# Design review: a minibinder against a bacterial heme-binding protein

Target, a bacterial heme-binding protein: MTYDDASNVLNTAIAKANQLNVAVTIAVVDTGGHLLSLARLDSVYGVVDFAIKKAKTAMMFGLDSDIMGNIMNSAEMNSYGMLNSNGGLLTVAGGVVIKDKQGKIIGAIGSSGGTPEQDKEIAATGAKVFSLI

Starting minibinder, 69 residues: SESLGELAYKYINAPPEERRAIFEQIKKHVRENGKAQPGATYFMLYLLSRQKKLADYRDELRDLAGEVQ

Folding the sequences together gives this model.
């Protein structure tokens, strides 16, 4: 995924966040989990890191961050220690994998600062940009 | 093609009669792709081995995790 691709993803997610009138941070990462683009829409500073971690978590597992959270929650309780691995994982709603038209994962997007449902909707809207072209 | 995360989620939610077939898909994915992301692969196989409903597969999941090293 190029920077121009990430900008299209980011701008589409920003439009959704503006429609919802919610102050979020939105982050887009490549297949390596490296930051390509970020917009802080006047969100509180604490959610900047959350948006990045949600995107990285989704990319690492090839799975939306809330679905990864379901897998964590169904495991035995001792599994929670693993959340501190890999620079810190965040397995809550708002991280979404980005797929191309062939279904290949090309990156991920994270949103934080809204409700879980709003963050998921913002991220998912941005992630759909390649399905629309 | 499905990611390991997607296969794992499908596996956890599968009825018992489908679990063997999905496990074979997981083995194929791990053997083809696991060394490219060994940390993520090990992490997921560990979590699958901790699922109570998959207890009959625990030893096979541990063996598969050993192949990623």
């Amino acid at each position: 995924m190029t920077y121009d691709d990430a900008s299209n993803v980011l701008n589409t997610a920003i439009a959704k966040a503006n429609q919802l009138n919610v102050a979020v941070t939105i982050a887009v990462v490549d297949t390596g989990g490296h930051l390509l683009s970020l917009a802080r829409l006047d969100s509180v500073y604490g959610v900047v890191d959350f948006a990045i971690k949600k995107a990285k978590t989704a990319m690492m597992f090839g799975l939306d961050s809330d679905i990864m959270g379901n897998i964590m929650n169904s495991a035995e309780m001792n599994s929670y220690g693993m959340l501190n691995s890999n620079g810190g994982l965040l397995t809550v709603a708002g991280g979404v994998v980005i797929k191309d038209k062939q279904g290949k994962i090309i990156g991920a997007i994270g949103s934080s600062g809204g409700t879980p449902e709003q963050d998921k909707e913002i991220a998912a809207t941005g992630a759909k940009v390649f399905s629309l072209i | 093609s499905e990611s390991l995360g997607e296969l794992a989620y499908k596996y956890i939610n599968a009825p018992p009669e489908e679990r063997r077939a999905i496990f074979e898909q997981i083995k194929k994915h791990v053997r083809e792709n696991g060394k490219a992301q060994p940390g993520a692969t090990y992490f997921m196989l560990y979590l699958l081995s901790r699922q109570k409903k998959l207890a009959d597969y625990r030893d096979e999941l541990r063996d598969l995790a050993g192949e990623v090293q």

The site was a mostly helical, hydrophobic surface formed by target M60, F61, I67, M68, I71, M72, M82 and L89. The binder's third helix covered much of it with A40, F43, M44, Y46 and L47, while its first helix added Y9 and I12. Binder S3 and G5 hydrogen-bonded to the target backbone at G62 and F61. Binder E6 and R50 formed salt bridges with target K99 and E76, and binder Q51 hydrogen-bonded to target I71 and S74.

All structures and binding outcomes described here were computed, not measured. Each variant was built on and compared with the working design, the best one up to that point.

## F43T and Q51W

F43T and Q51W were evaluated together for their effect on binding, and the prediction was unfavorable. In the third helix, F43 had touched target F61, M68, M72, M82 and L89. The smaller threonine kept only F61 and M82, adding a hydrogen bond to target N86. In the following loop, tryptophan traded Q51's hydrogen bonds for contact with target M77. Either loss could explain the result.

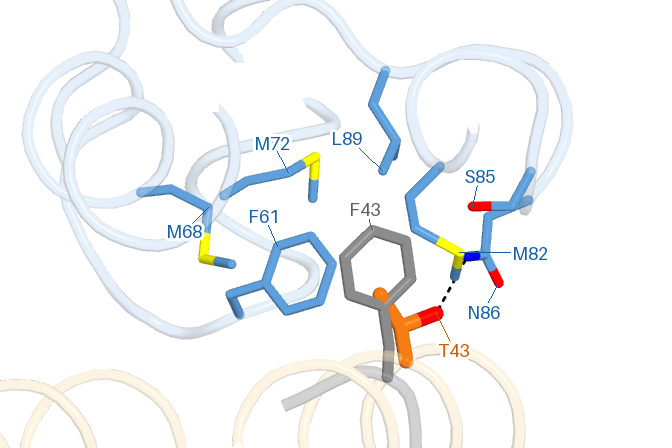
F43T beside target F61, M68, M72, M82, N86 and L89, with the old side chain gray, the new one orange and target residues blue. Dashes in these pictures mark polar contacts in a single prediction; the text follows the consensus of the predictions, so the two can differ.

## G5D

Carrying G5D, the modelled complex appeared far less stable than the working design. G5, in the first helix, had made a backbone hydrogen bond with target F61, and with aspartate the binder could not be placed reliably. Such a close approach probably left little room for a side chain.

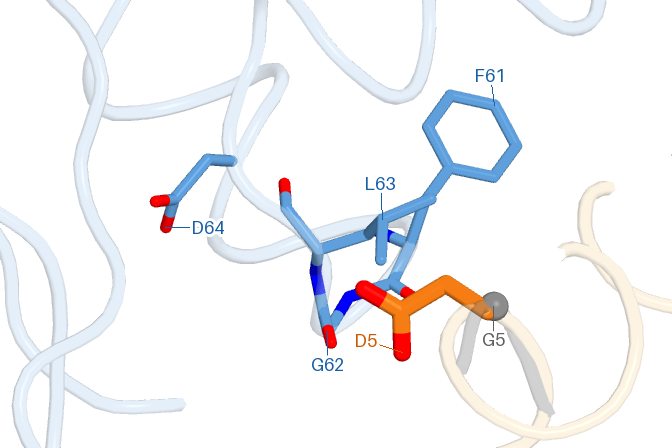
G5D laid onto the earlier design's pose, near target F61, G62, L63 and D64.

## S3V and L47W

According to the prediction, S3V with L47W made the binder far worse at holding the target. No dependable binding arrangement emerged. Valine lacks the hydroxyl with which S3 could bond to target G62, and tryptophan may have been too large for L47's place against target I71 and M72. Their effects could not be separated.

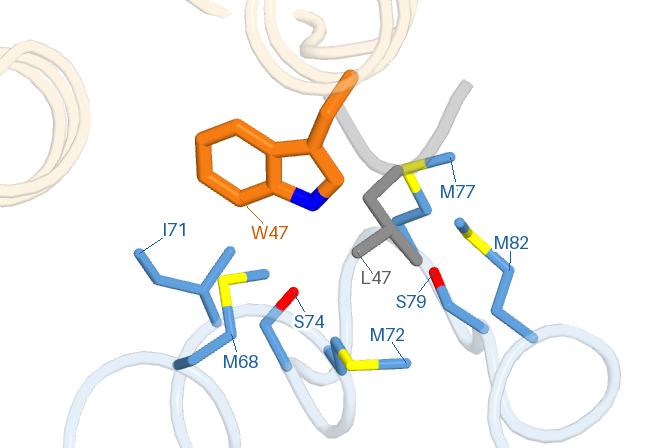
L47W among target M68, I71, M72, S79 and M82.

## K52P

The computed effect of K52P on binding was favorable. In the loop after the third helix, lysine had only grazed target E76, whereas proline rested against target A75. Binder L47 also reached target M82, and binder Y9 and R50 gained hydrogen bonds to target N70 and S79. Proline restricts the backbone and may have steadied the loop in a useful shape. This variant became the working design.

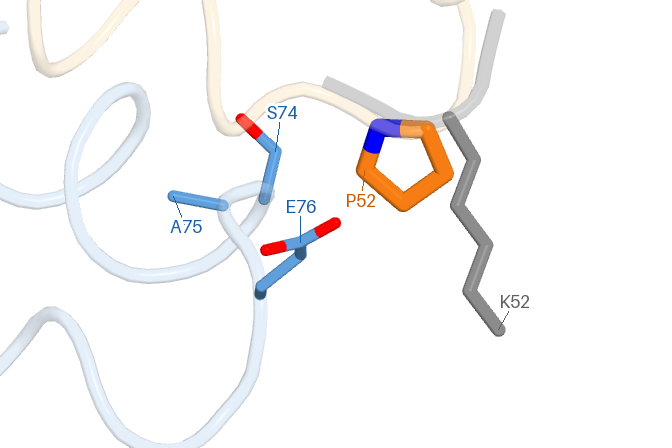
K52P next to target S74, A75 and E76.

## F43M and Y46E

With F43M and Y46E, the predicted complex appeared about as stable as the working design. Methionine retained contact with target F61, M82 and L89, suggesting that a flexible hydrophobic chain could fill much of the ring's role. Glutamate lay against target M82 as tyrosine had, while binder R50 lost its salt bridge to target E76. Neither mutation was kept.

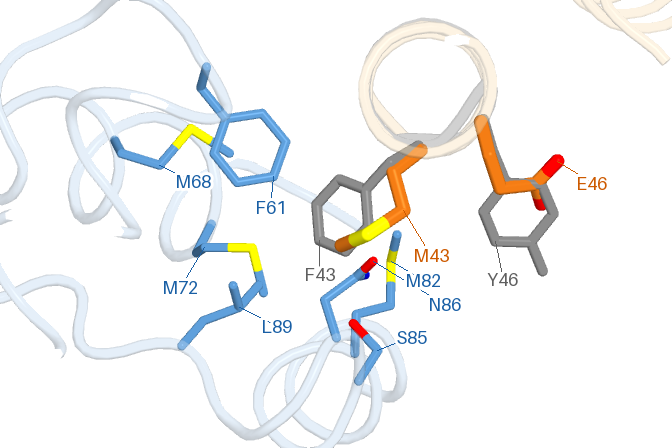
F43M and Y46E with target F61, M68, M72, M82 and L89.

## G5K and L47F

G5K with L47F was predicted to leave the binder much less able to hold the target. Its position became uncertain, so no new contacts could be trusted. Lysine plausibly obstructed the approach to target F61, although replacing the leucine against target I71, M72 and M82 may have contributed.

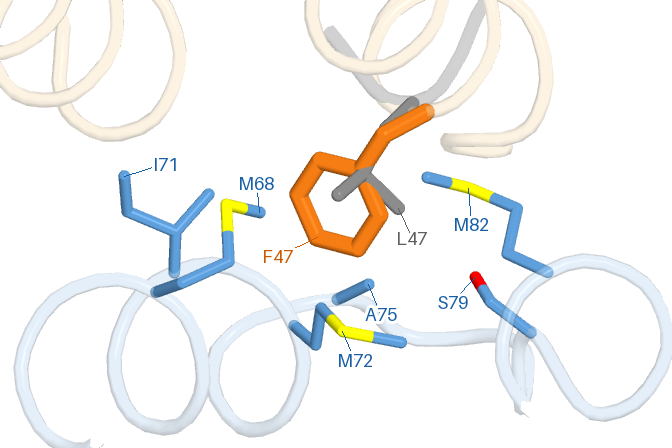
L47F among target M68, I71, M72, A75, S79 and M82.

## S3W and M44Y

S3W and M44Y were assessed as a pair, and the binding prediction was strongly unfavorable. Binder S3 had hydrogen-bonded to target G62, and binder M44 had nestled against target F61, M68 and I71. The variant had no well-defined placement. Crowding by either aromatic ring was a possible cause.

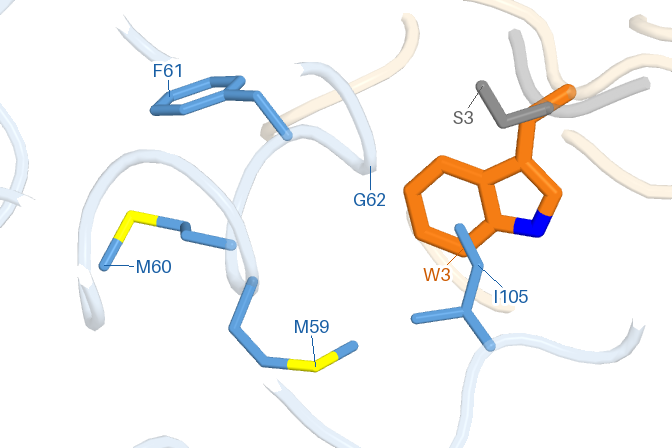
S3W near target M59, M60, F61, G62 and I105.

## K10R

Carrying K10R, the modelled complex looked about as stable as the working design. Neither residue at this first-helix position made lasting contact with the target, and the positive charge was preserved, consistent with the neutral result. The mutation was not carried forward.

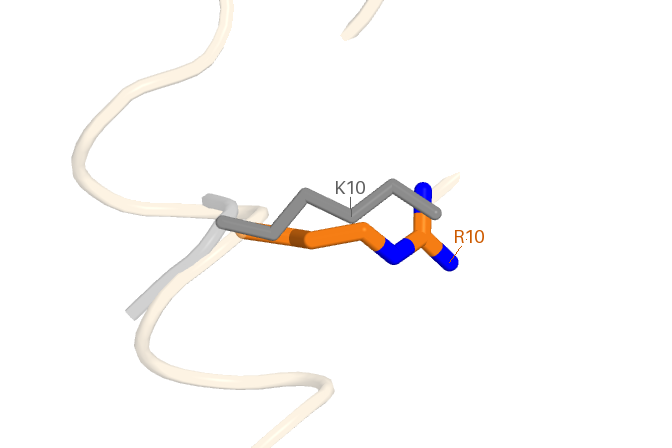
K10R, with no target residue close enough to be drawn.

## Y9Q and L47F

According to the prediction, Y9Q with L47F weakened the binder's hold on the target. Glutamine kept Y9's contact with target I71 but lost I67 and the hydrogen bond to N70. Phenylalanine added target A75 and S79 to leucine's partners, yet binder I12 and M44 lost target I71, and binder F43 lost target M68. The larger ring may have gained its contacts at its neighbors' expense, but Y9Q could also account for the decline.

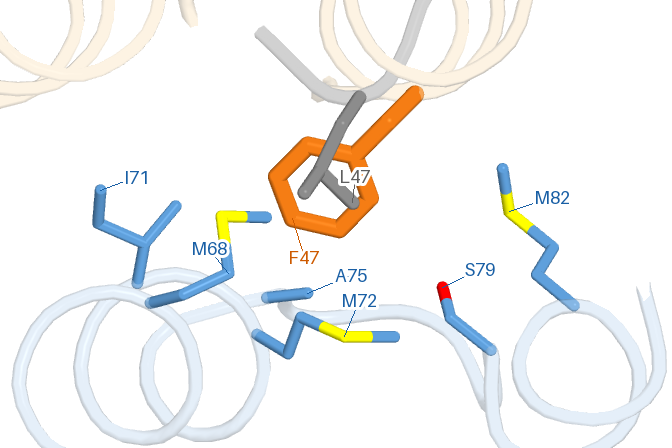
L47F facing target I71, M72, A75, S79 and M82.

## A40R and R50E

For A40R with R50E, the computed call on binding was strongly unfavorable. R40 stayed against target M60 and gained a hydrogen bond to its backbone. Farther along the third helix, E50 kept the backbone bond to target E76 but lost arginine's salt bridge and its hydrogen bonds to target N78 and S79. Binder R58 also lost its salt bridge to E76. Repulsion between the glutamates was a likely contributor, though R50E was not tested alone.

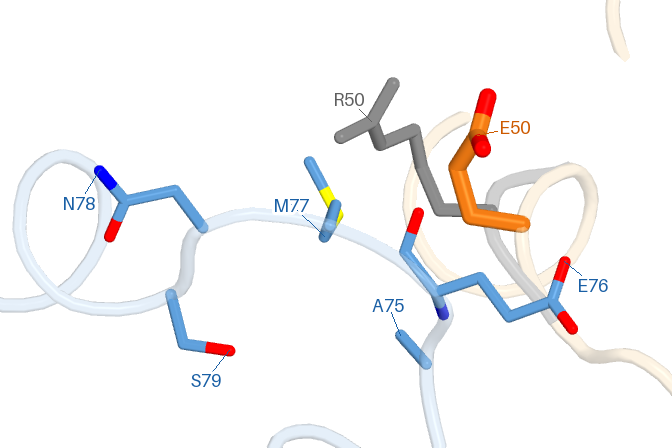
R50E beside target A75, E76, M77, N78 and S79.

## L47K

With L47K, the predicted complex appeared much less stable than the working design. Leucine had sat against target I71, M72 and M82, while lysine kept only M72, and binder F43 lost target M68. This hydrophobic patch probably offered little compensation for taking a charged group out of water.

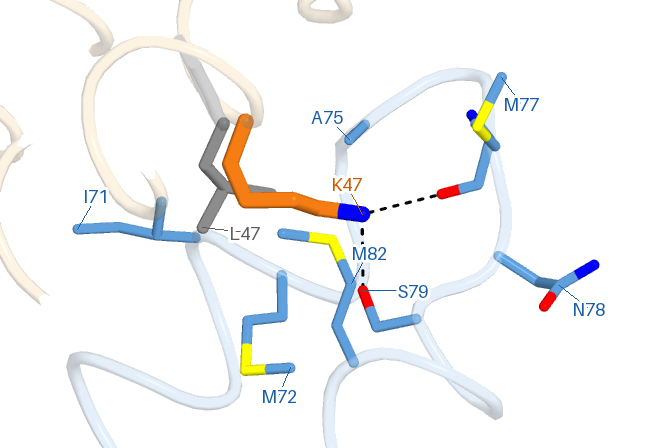
L47K among target I71, M72, M77, S79 and M82.

## G5M

G5M was predicted to make the binder far worse at holding the target. Glycine had allowed a backbone bond to target F61, but methionine gave no reliable bound arrangement. Since methionine is uncharged, the result pointed to bulk as the difficulty.

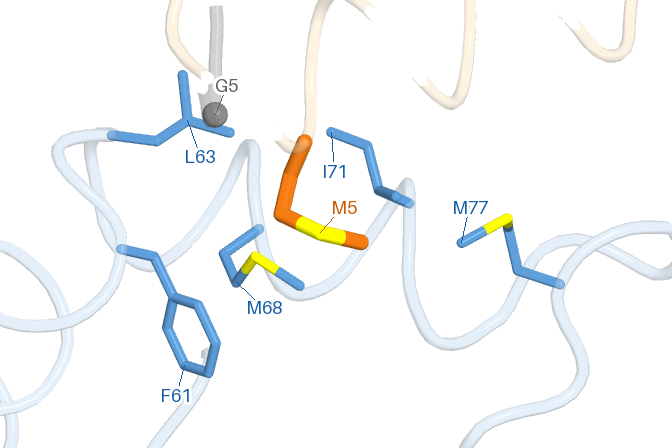
G5M with target F61, L63, M68, I71 and M77.

## G5S

G5S was evaluated for its effect on binding, and the prediction was unfavorable. Serine hydrogen-bonded to the backbone of target F61 and touched F61 and L63. However, the original bond between the two backbones was gone, and binder M44 lost contact with F61. Even a small side chain seemed to disturb the fit.

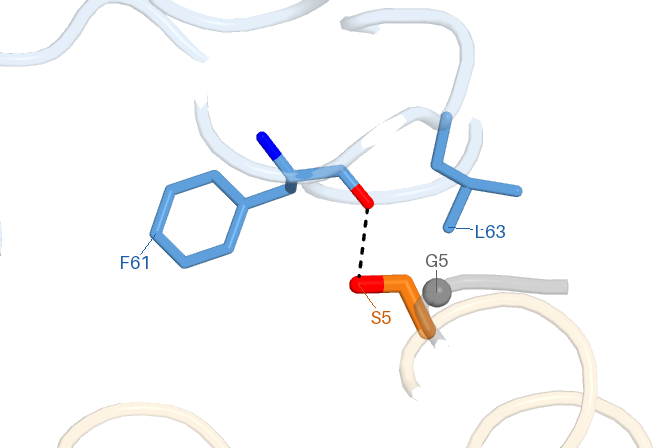
G5S next to target F61 and L63.

## G5L

Carrying G5L, the modelled complex appeared far less stable than the working design. The binder found no convincing position on the target. Although leucine suits hydrophobic surfaces, its branched side chain probably kept the first helix from approaching the backbone of target F61.

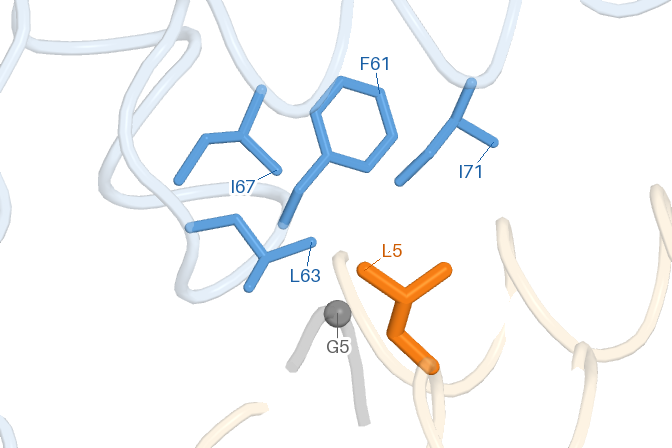
G5L near target F61, L63, I67 and I71.

## L47Y

According to the prediction, L47Y greatly weakened the binder's hold. The complex was too uncertain for contacts to explain why. Tyrosine's bulk and polar hydroxyl may both have been poorly suited to leucine's place against target I71, M72 and M82.

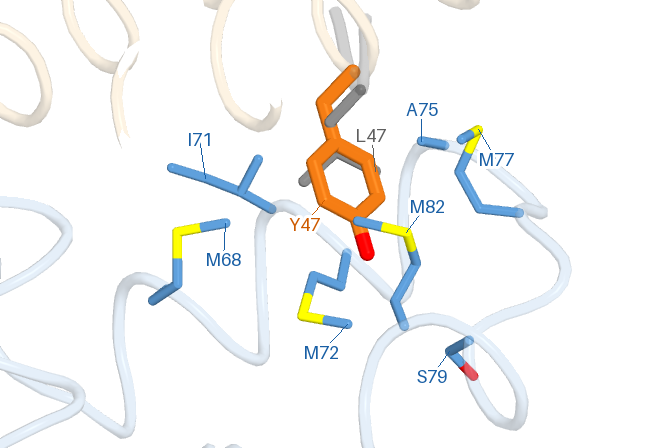
L47Y among target M68, I71, M72, S79 and M82.

## Q51Y

The computed effect of Q51Y on binding was strongly unfavorable. Tyrosine kept a hydrogen bond to the backbone of target I71, but lost glutamine's bond to target S74 and its contact with A75. Binder R50 lost its backbone bond to target E76, and binder Y9 its bond to target N70. The ring probably disrupted this polar network, and new contacts elsewhere with target F61 and M77 did not compensate.

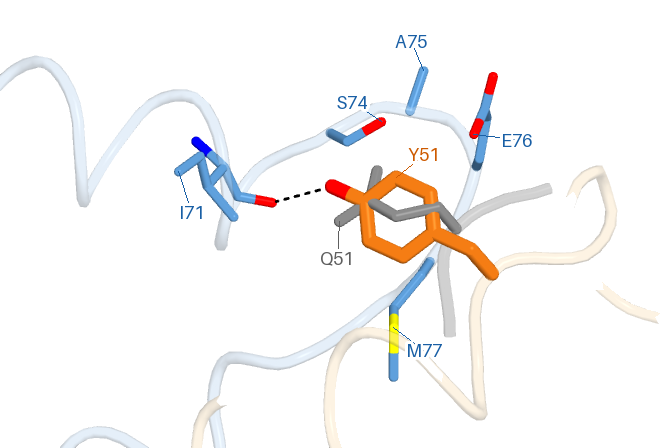
Q51Y beside target I71, S74, A75, E76 and M77.

## I26L and Y46E

With I26L and Y46E, the predicted complex appeared more stable than the working design. Position 26, in the second helix, had no persistent target contact before or after, and E46 preserved tyrosine's contact with target M82. Binder A40 gained target F61 and binder R50 gained M82. Meanwhile, binder Y9 lost its bond to target N70, binder F43 lost target M68, and R50 lost its salt bridge to target E76. These exchanges did not clearly explain the gain, and neither mutation was tested alone. Both were carried forward.

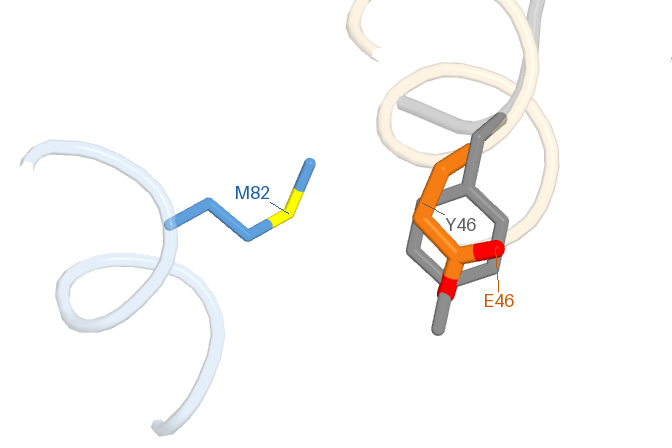
Y46E next to target M82.

## The resulting design

The best design combined I26L, Y46E and K52P: SESLGELAYKYINAPPEERRAIFEQLKKHVRENGKAQPGATYFMLELLSRQPKLADYRDELRDLAGEVQ

It was predicted to bind far better than the starting design, and its interface was modelled with confidence.

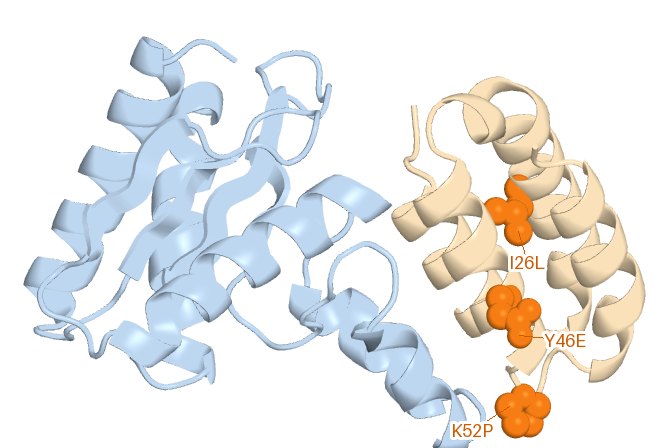
The whole final complex, with the target pale blue, the binder pale orange and the side chains changed by I26L, Y46E and K52P as orange spheres.

## What this target wants from a binder

The predictions favored a hydrophobic face of binder F43, M44 and L47 over target F61, M68, I71, M72, M82 and L89, flanked by binder Y9, I12 and A40. Leucine suited position 47, where every variant with a charged or aromatic replacement fared worse, alone or paired. Position 43 appeared to prefer a sizeable hydrophobic side chain, and position 46 accepted glutamate, though both readings came from paired mutations.

At the edges, the predictions favored glycine at binder position 5, with its backbone bonded to target F61. Serine there was costly, and larger side chains much more so. They also favored glutamine over an aromatic ring at binder position 51, and proline over lysine at 52.

On less direct evidence, they favored keeping a small hydrogen-bonding residue at binder position 3 and arginine at 50. That arginine's salt bridge to target E76 appeared dispensable, since the best design lacked it while retaining R50's hydrogen bonds and binder R58's bridge to E76. The main things to avoid were bulk at binder position 5, charge or large rings at 47, rings at 51 and, probably, a negative charge at 50.